Shaping a nanobody against very short patch repair endonuclease

How does a binder cover greasy side chains without stranding the charged groups beside them? That is the problem at this site on very short patch repair endonuclease, a DNA repair enzyme. A largely hydrophobic strand runs between helices bearing acidic and basic residues, and any polar group stripped of its water needs a new partner.

Target sequence: MADCFTVEKRSRIMASIKAKDTKAELIVRRYLFRQGFRFRVNDVRLVGRPDIVLPKYKSVIFIHGCFWHAHQGCKYFTMPRTNREFWERKLQKNRERDQKVCARLLSLGYNVFIVWECELSPPKKREETLQGLVNEIWNSD

Starting nanobody: QLQLVESGGGLVQAGGSMRLSCAASRNLSFPLMGWHRQAPGKQRELVAKIVNDGTDYADSVKGRFTISRDNTKNTVYLQMNSLKVEDTAVYYCAAGRSIRQFAYWGQGTQVTVSS

In silico complex, binder last:
């Protein structure tokens, strides 16, 4: 399907994605809750405003949308065909910001975890992904 | 579970080149991928890592080694150039969902650099 979004509409779409609790965020939060974790969501006081903060483990979780973070090799990421130069720069800028945020969090002593949206579907893969995430958090110091 | 299998090791003369491969059993979505090595009688040390889109190298290999990944093949590579006898070690591929801690390890592949 042709990409017919205007620059202005794409900007509003990207902002809306960043401002909302996604289905993926809710899936991860519910799993963590069932496992007995205490956590904060969208803590604006911490650099990068991680989706989930686990103070007991000095850990944060970013739940990355595959389009927004340009997940290489993922079937859910296709570079837009219309206005390609704009999207290439936008997505590169997002990657650079992600790198800077992660570096800052590491310098503050945080463990930083990344979960991609595509790792949460179908339900069997979701379970494997979330069990692996929880095991890594439990074994972190 | 993610399984990591190294290949490409063997014997090489000093000054030579070798490429190690690490095949992953599932999508390489992990933000942390890397190579460690353990020489006889020494502790395992980090050689190179990818953290998201960034790379980092041990000082002893900067300019000689290059880490890369190909997500379409679920493979991580270590290109090793200008090899030295002190590069002799068992090389381990590793990965983690944390950008700080490796949680999954391969069995290792031997690299031997002869003078």
């Amino acid at each position: 399907m042709a990409d017919c979004f205007t620059v202005e509409k794409r900007s509003r779409i990207m902002a809306s994605i960043k401002a909302k609790d996604t289905k993926a965020e809710l899936i991860v939060r519910r799993y963590l809750f069932r496992q007995g974790f205490r956590f904060r969501v969208n803590d604006v006081r911490l650099v990068g405003r991680p989706d989930i903060v686990l103070p007991k483990y000095k850990s944060v979780i970013f739940i990355h949308g595959c389009f927004w973070h340009a997940h290489q090799g993922c079937k859910y990421f296709t570079m837009p065909r219309t206005n390609r130069e704009f999207w290439e720069r936008k997505l590169q800028k997002n990657r650079e910001r992600d790198q800077k945020v992660c570096a800052r969090l590491l310098s503050l002593g945080y463990n930083v975890f990344i979960v991609w949206e595509c790792e949460l579907s179908p339900p069997k893969k979701r379970e494997e992904t979330l069990q692996g995430l929880v095991n890594e958090i439990w074994n972190s110091d | 579970q993610l399984q990591l299998v190294e290949s490409g090791g063997g014997l090489v003369q000093a000054g030579g080149s070798m490429r190690l491969s690490c095949a992953a059993s599932r999508n390489l979505s992990f933000p942390l991928m890397g190579w460690h090595r353990q020489a006889p009688g020494k502790q395992r040390e980090l050689v190179a890592k990818i953290v998201n889109d960034g790379t980092d190298y041990a000082d002893s290999v900067k300019g000689r080694f290059t880490i890369s990944r190909d997500n379409t093949k679920n493979t991580v590579y270590l290109q090793m150039n200008s090899l030295k006898v002190e590069d002799t070690a068992v090389y381990y591929c590793a990965a983690g969902r944390s950008i700080r801690q490796f949680a999954y390890w391969g069995q290792g592949t031997q690299v031997t650099v002869s003078s």

Numbering is sequential along each chain and follows no antibody scheme. Each candidate is compared with the parent, the best design so far. All structures and outcomes here express a computational model's view of the interface, and none is a laboratory measurement.

1. What follows from Q to N at position 101? This CDR3 glutamine rests against the target's S140. Result: predicted affinity rises, and the candidate becomes the parent. The asparagine hydrogen bonds to target N111, while binder S29 stops packing against target W116. The shorter amide may gain by trading a loose contact for a directional one.

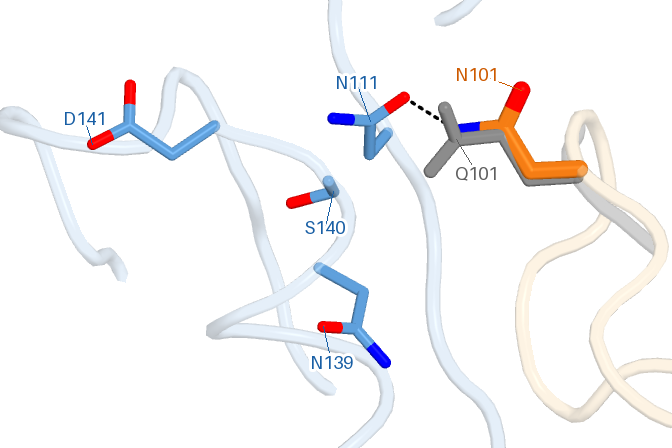
Q to N at position 101 near target N111 and S140, with the old side chain gray, the new one orange and target residues blue. Here and below, any dashes link polar atoms that lie close in one sampled model; the text goes by what most predictions agree on, which may be fewer bonds.

2. How does the binder respond to P to D at position 31 with S to T at position 98? In CDR1, P31 lies against target I114. In CDR3, S98 touches target F113 and shares a backbone hydrogen bond with target E136. Result: a large predicted loss. The model finds no reliable placement for the binder. A charge beside isoleucine or a branch beside phenylalanine could each be costly, but their effects cannot be separated.

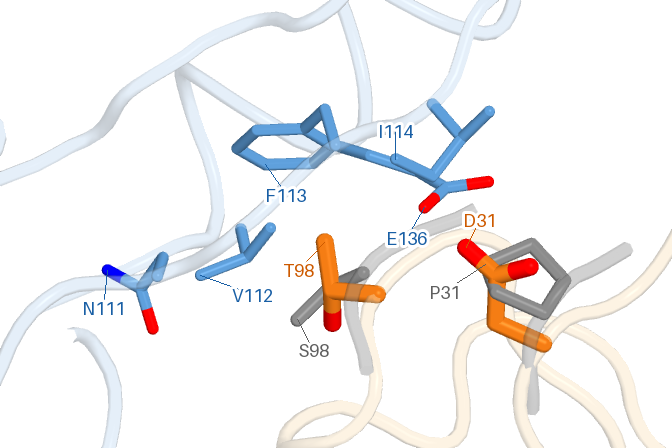
P to D at position 31 and S to T at position 98, with target F113, I114 and E136.

3. What about R to S at position 100 with N to Q at position 101? The parent's R100 lies along target L106 and G109, hydrogen bonding to their backbones, and its N101 bonds to target N111. Result: a predicted gain, and both mutations carry forward. Serine only grazes target L106 and N111, while the restored glutamine keeps the N111 bond. This parent differs from the start only at position 100, so serine appears preferable to arginine there, though the contacts do not explain why.

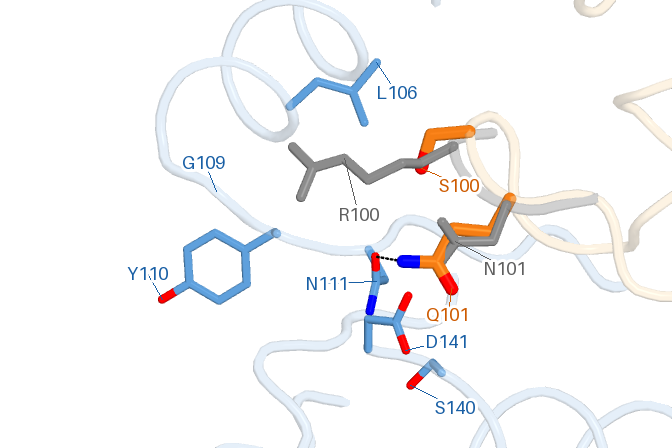
R to S at position 100 and N to Q at position 101, with target L106, G109 and N111.

4. What happens with D to G at position 53 and A to G at position 103? In CDR2, D53 forms a salt bridge with target R95, and in CDR3, A103 sits against target E136. Result: predicted affinity falls, so the parent stays. Binder G53 has no consistent partner and G103 hardly reaches E136. Binder Y104 loses its hydrogen bond to that glutamate, although binder N52 gains a backbone bond with target Q99. Lost contact or added flexibility at either position could be responsible.

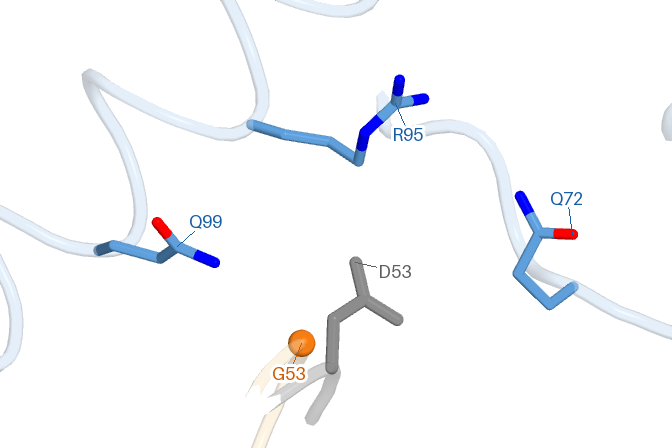
D to G at position 53, with target Q72, R95 and Q99.

5. What does G to Y at position 96 do? This CDR3 glycine makes only a glancing contact with target E136. Result: predicted affinity falls steeply, and the glycine stays. No dependable complex emerges. A ring may not fit here, or the loop may need a backbone shape that glycine adopts more easily.

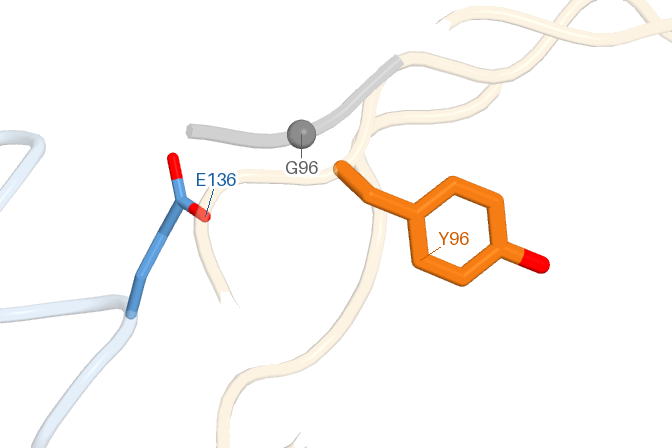
G to Y at position 96, overlaid on the parent's pose beside target E136.

6. How do R to Q at position 97 and S to V at position 98 fare? Binder R97 pairs its backbone with that of target I114, forms salt bridges with target E119 and E136, and touches target T129 and L133. Binder S98 contacts target F113 and E136. Result: the predicted loss is large, and neither mutation is kept. The binding geometry is uncertain. Glutamine gives up the charge and valine the hydroxyl, and either could matter.

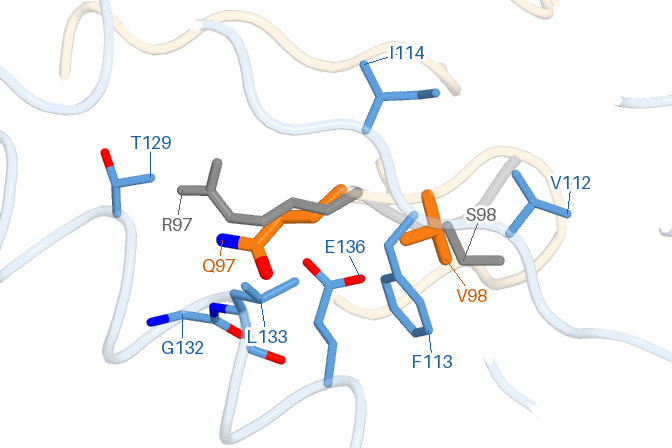
R to Q at position 97 and S to V at position 98, overlaid on the parent's pose with target F113, I114, L133 and E136.

7. What comes of A to V at position 103? The alanine's methyl group meets target E136. Result: a large predicted loss leaves the parent in place. Valine still touches E136, but binder P31 leaves target I114. Binder R97 loses target L133 and its backbone-to-backbone pairing with I114, instead touching target F113 and making a different hydrogen bond to the I114 backbone. The extra bulk probably shifts CDR3 along the strand.

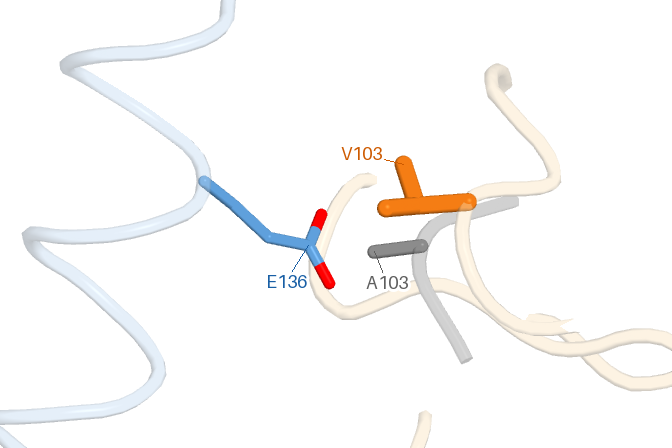
A to V at position 103, beside target E136.

8. What about N to Y at position 27 with R to K at position 97? In CDR1, N27 touches target K125, while binder R97 links the target's strand to its E119 and E136. Result: predicted affinity falls sharply, and both mutations are dropped. The model cannot settle on a binding mode. Lysine keeps the charge but lacks arginine's broad hydrogen bonding group, which may matter, although the tyrosine could equally be at fault.

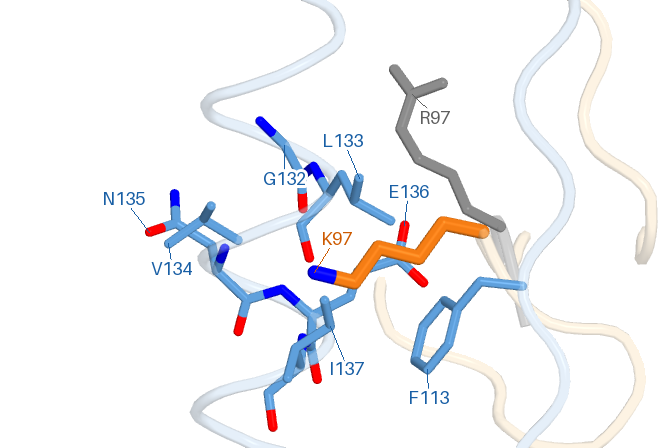
R to K at position 97, overlaid on the parent's pose with target F113, L133 and E136.

9. How does D to Y at position 53 play out? The parent's aspartate pairs with the positive charge of target R95. Result: predicted affinity rises, making this the new parent. Tyrosine lies along the target helix, touching R95, D98, Q99 and C102. Binder N52 adds contacts with target W116 and the H69 backbone, and binder S100 settles against target L106. Broad ring packing seems to be worth more than a salt bridge that competes with water.

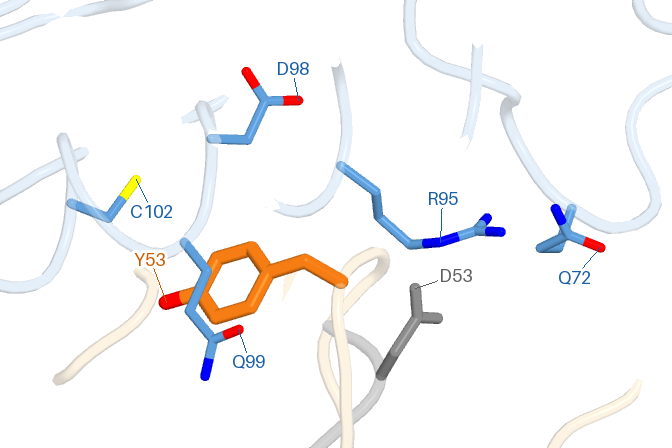
D to Y at position 53, with target R95, D98, Q99 and C102.

10. What is the effect of G to R at position 96? The glycine just brushes the acidic E136 of the target. Result: a large predicted loss, so glycine is retained. There is no trustworthy complex to inspect. Arginine might have paired with the glutamate, but since it fares like tyrosine, space or backbone shape probably matters more here than charge.

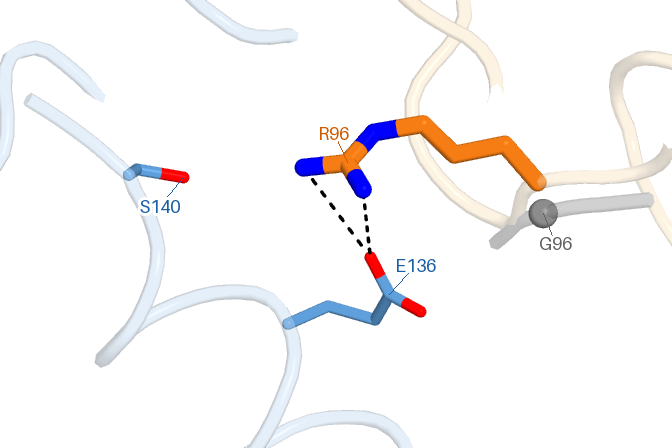
G to R at position 96, with target E136 and S140.

11. What do S to W at position 98 and Y to N at position 104 bring? These CDR3 residues rest on target F113 and E136, respectively. Result: predicted affinity falls a long way, and the parent stands. The binder's placement is unresolved. Tryptophan may crowd the strand, and asparagine may remove useful packing, but neither is tested alone.

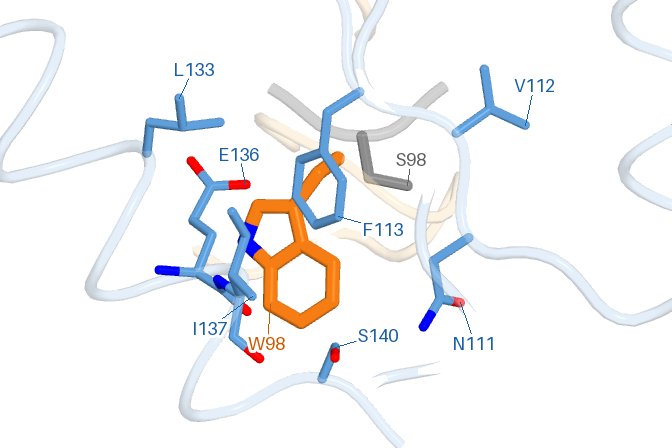
S to W at position 98, overlaid on the parent's pose with target N111, F113 and E136.

12. What follows from P to L at position 31? The proline ring sits against target I114. Result: the predicted loss is large, and proline stays. Leucine still reaches I114, and binder S98 gains a backbone bond with target E136. However, binder N52 loses target H69 and W116, and binder Y53 loses target R95. Proline's compact, rigid shape may help the neighbouring CDR2 sit properly.

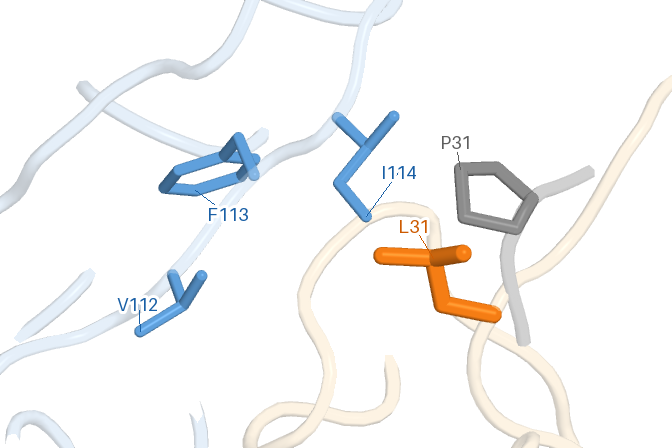
P to L at position 31, with target V112, F113 and I114.

13. How do L to K at position 28 and N to D at position 52 compare with the parent? Binder L28 touches target K125. Binder N52 lies on target W116 and hydrogen bonds to the target backbone at H69, A70 and Q72. Result: predicted affinity falls, and neither is adopted. Lysine only skims target E128 and T129. Aspartate bonds with target W116 and R95 in place of the loop, and CDR1 loses contacts with target H71, I114 and E119. An aspartate side chain cannot donate hydrogen bonds to backbone carbonyls, a plausible cost, but the lysine may contribute too.

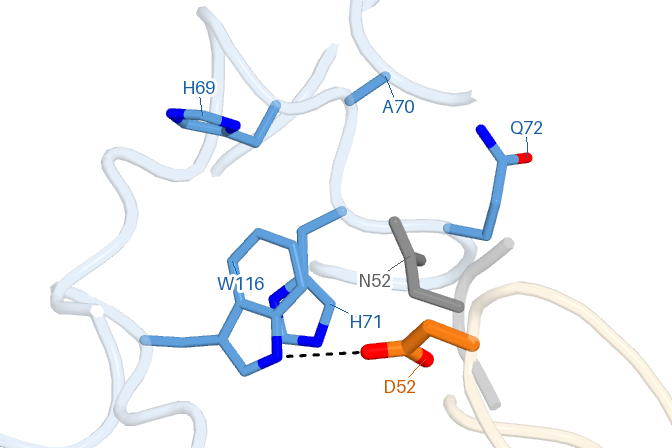
N to D at position 52, with target H69, A70, Q72 and W116.

14. What happens with P to M at position 31? The proline's partner is again target I114. Result: a large predicted loss, and the parent is kept. Methionine finds no lasting contact. Binder F30 moves onto target W116 and E119, while binder R97 loses its backbone pairing with I114 and binder N52 its bond to target H69. As with leucine, replacing proline appears to disturb the fit well beyond CDR1.

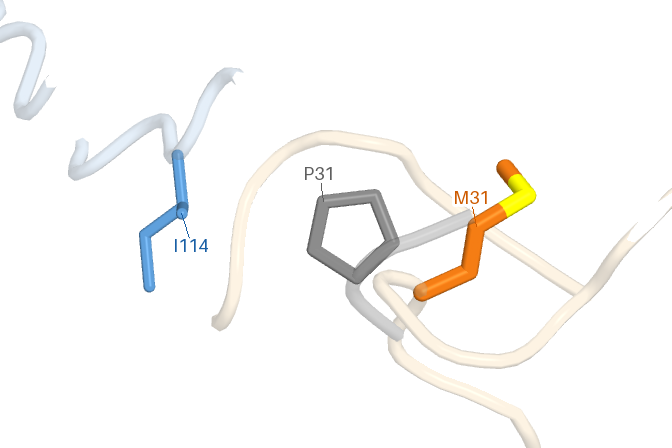
P to M at position 31, beside target I114.

15. What does S to F at position 100 do? The serine rests against target L106. Result: predicted affinity falls, so serine remains. The ring contacts target C102, L106 and V112, but binder I99 loses L106 and binder S29 stops packing against target E119. Phenylalanine may be competing for a patch that I99 already covers.

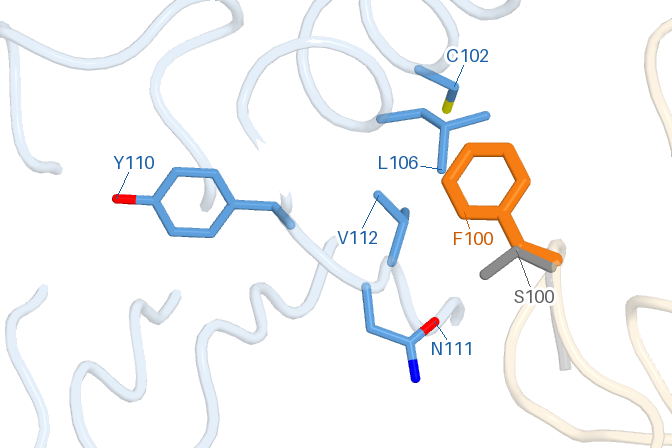
S to F at position 100, with target C102, L106 and V112.

The best design overall is candidate 9, with a large predicted gain over the start. It carries D to Y at position 53 and R to S at position 100, and its interface is modelled with confidence.

Final nanobody: QLQLVESGGGLVQAGGSMRLSCAASRNLSFPLMGWHRQAPGKQRELVAKIVNYGTDYADSVKGRFTISRDNTKNTVYLQMNSLKVEDTAVYYCAAGRSISQFAYWGQGTQVTVSS

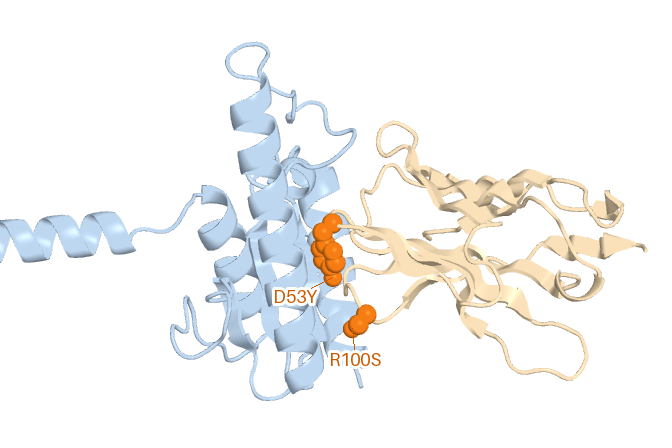
The whole final complex, with the target pale blue, the binder pale orange and side chains that differ from the start as orange spheres.

So what does this target want? The predictions favor a CDR3 whose R97 and I99 pair their backbones with the target strand at I114 and V112. The arginine also reaches target E136, and the isoleucine covers the hydrophobic patch around target C102 and L106. Nearby, they favor small binder residues: glycine at 96, serine at 100 and alanine at 103. Keeping binder R97 and S98 looks prudent, though both are only ever changed alongside another residue.

In the binder's other loops, the predictions favor proline at 31 against target I114, tyrosine at 53 along the helix and, more tentatively, a neutral amide at 52 facing the target's loop backbone. They disfavor replacing that proline or adding bulk at binder positions 96, 100 and 103, even when the new side chain looks chemically suited to its nearest neighbour.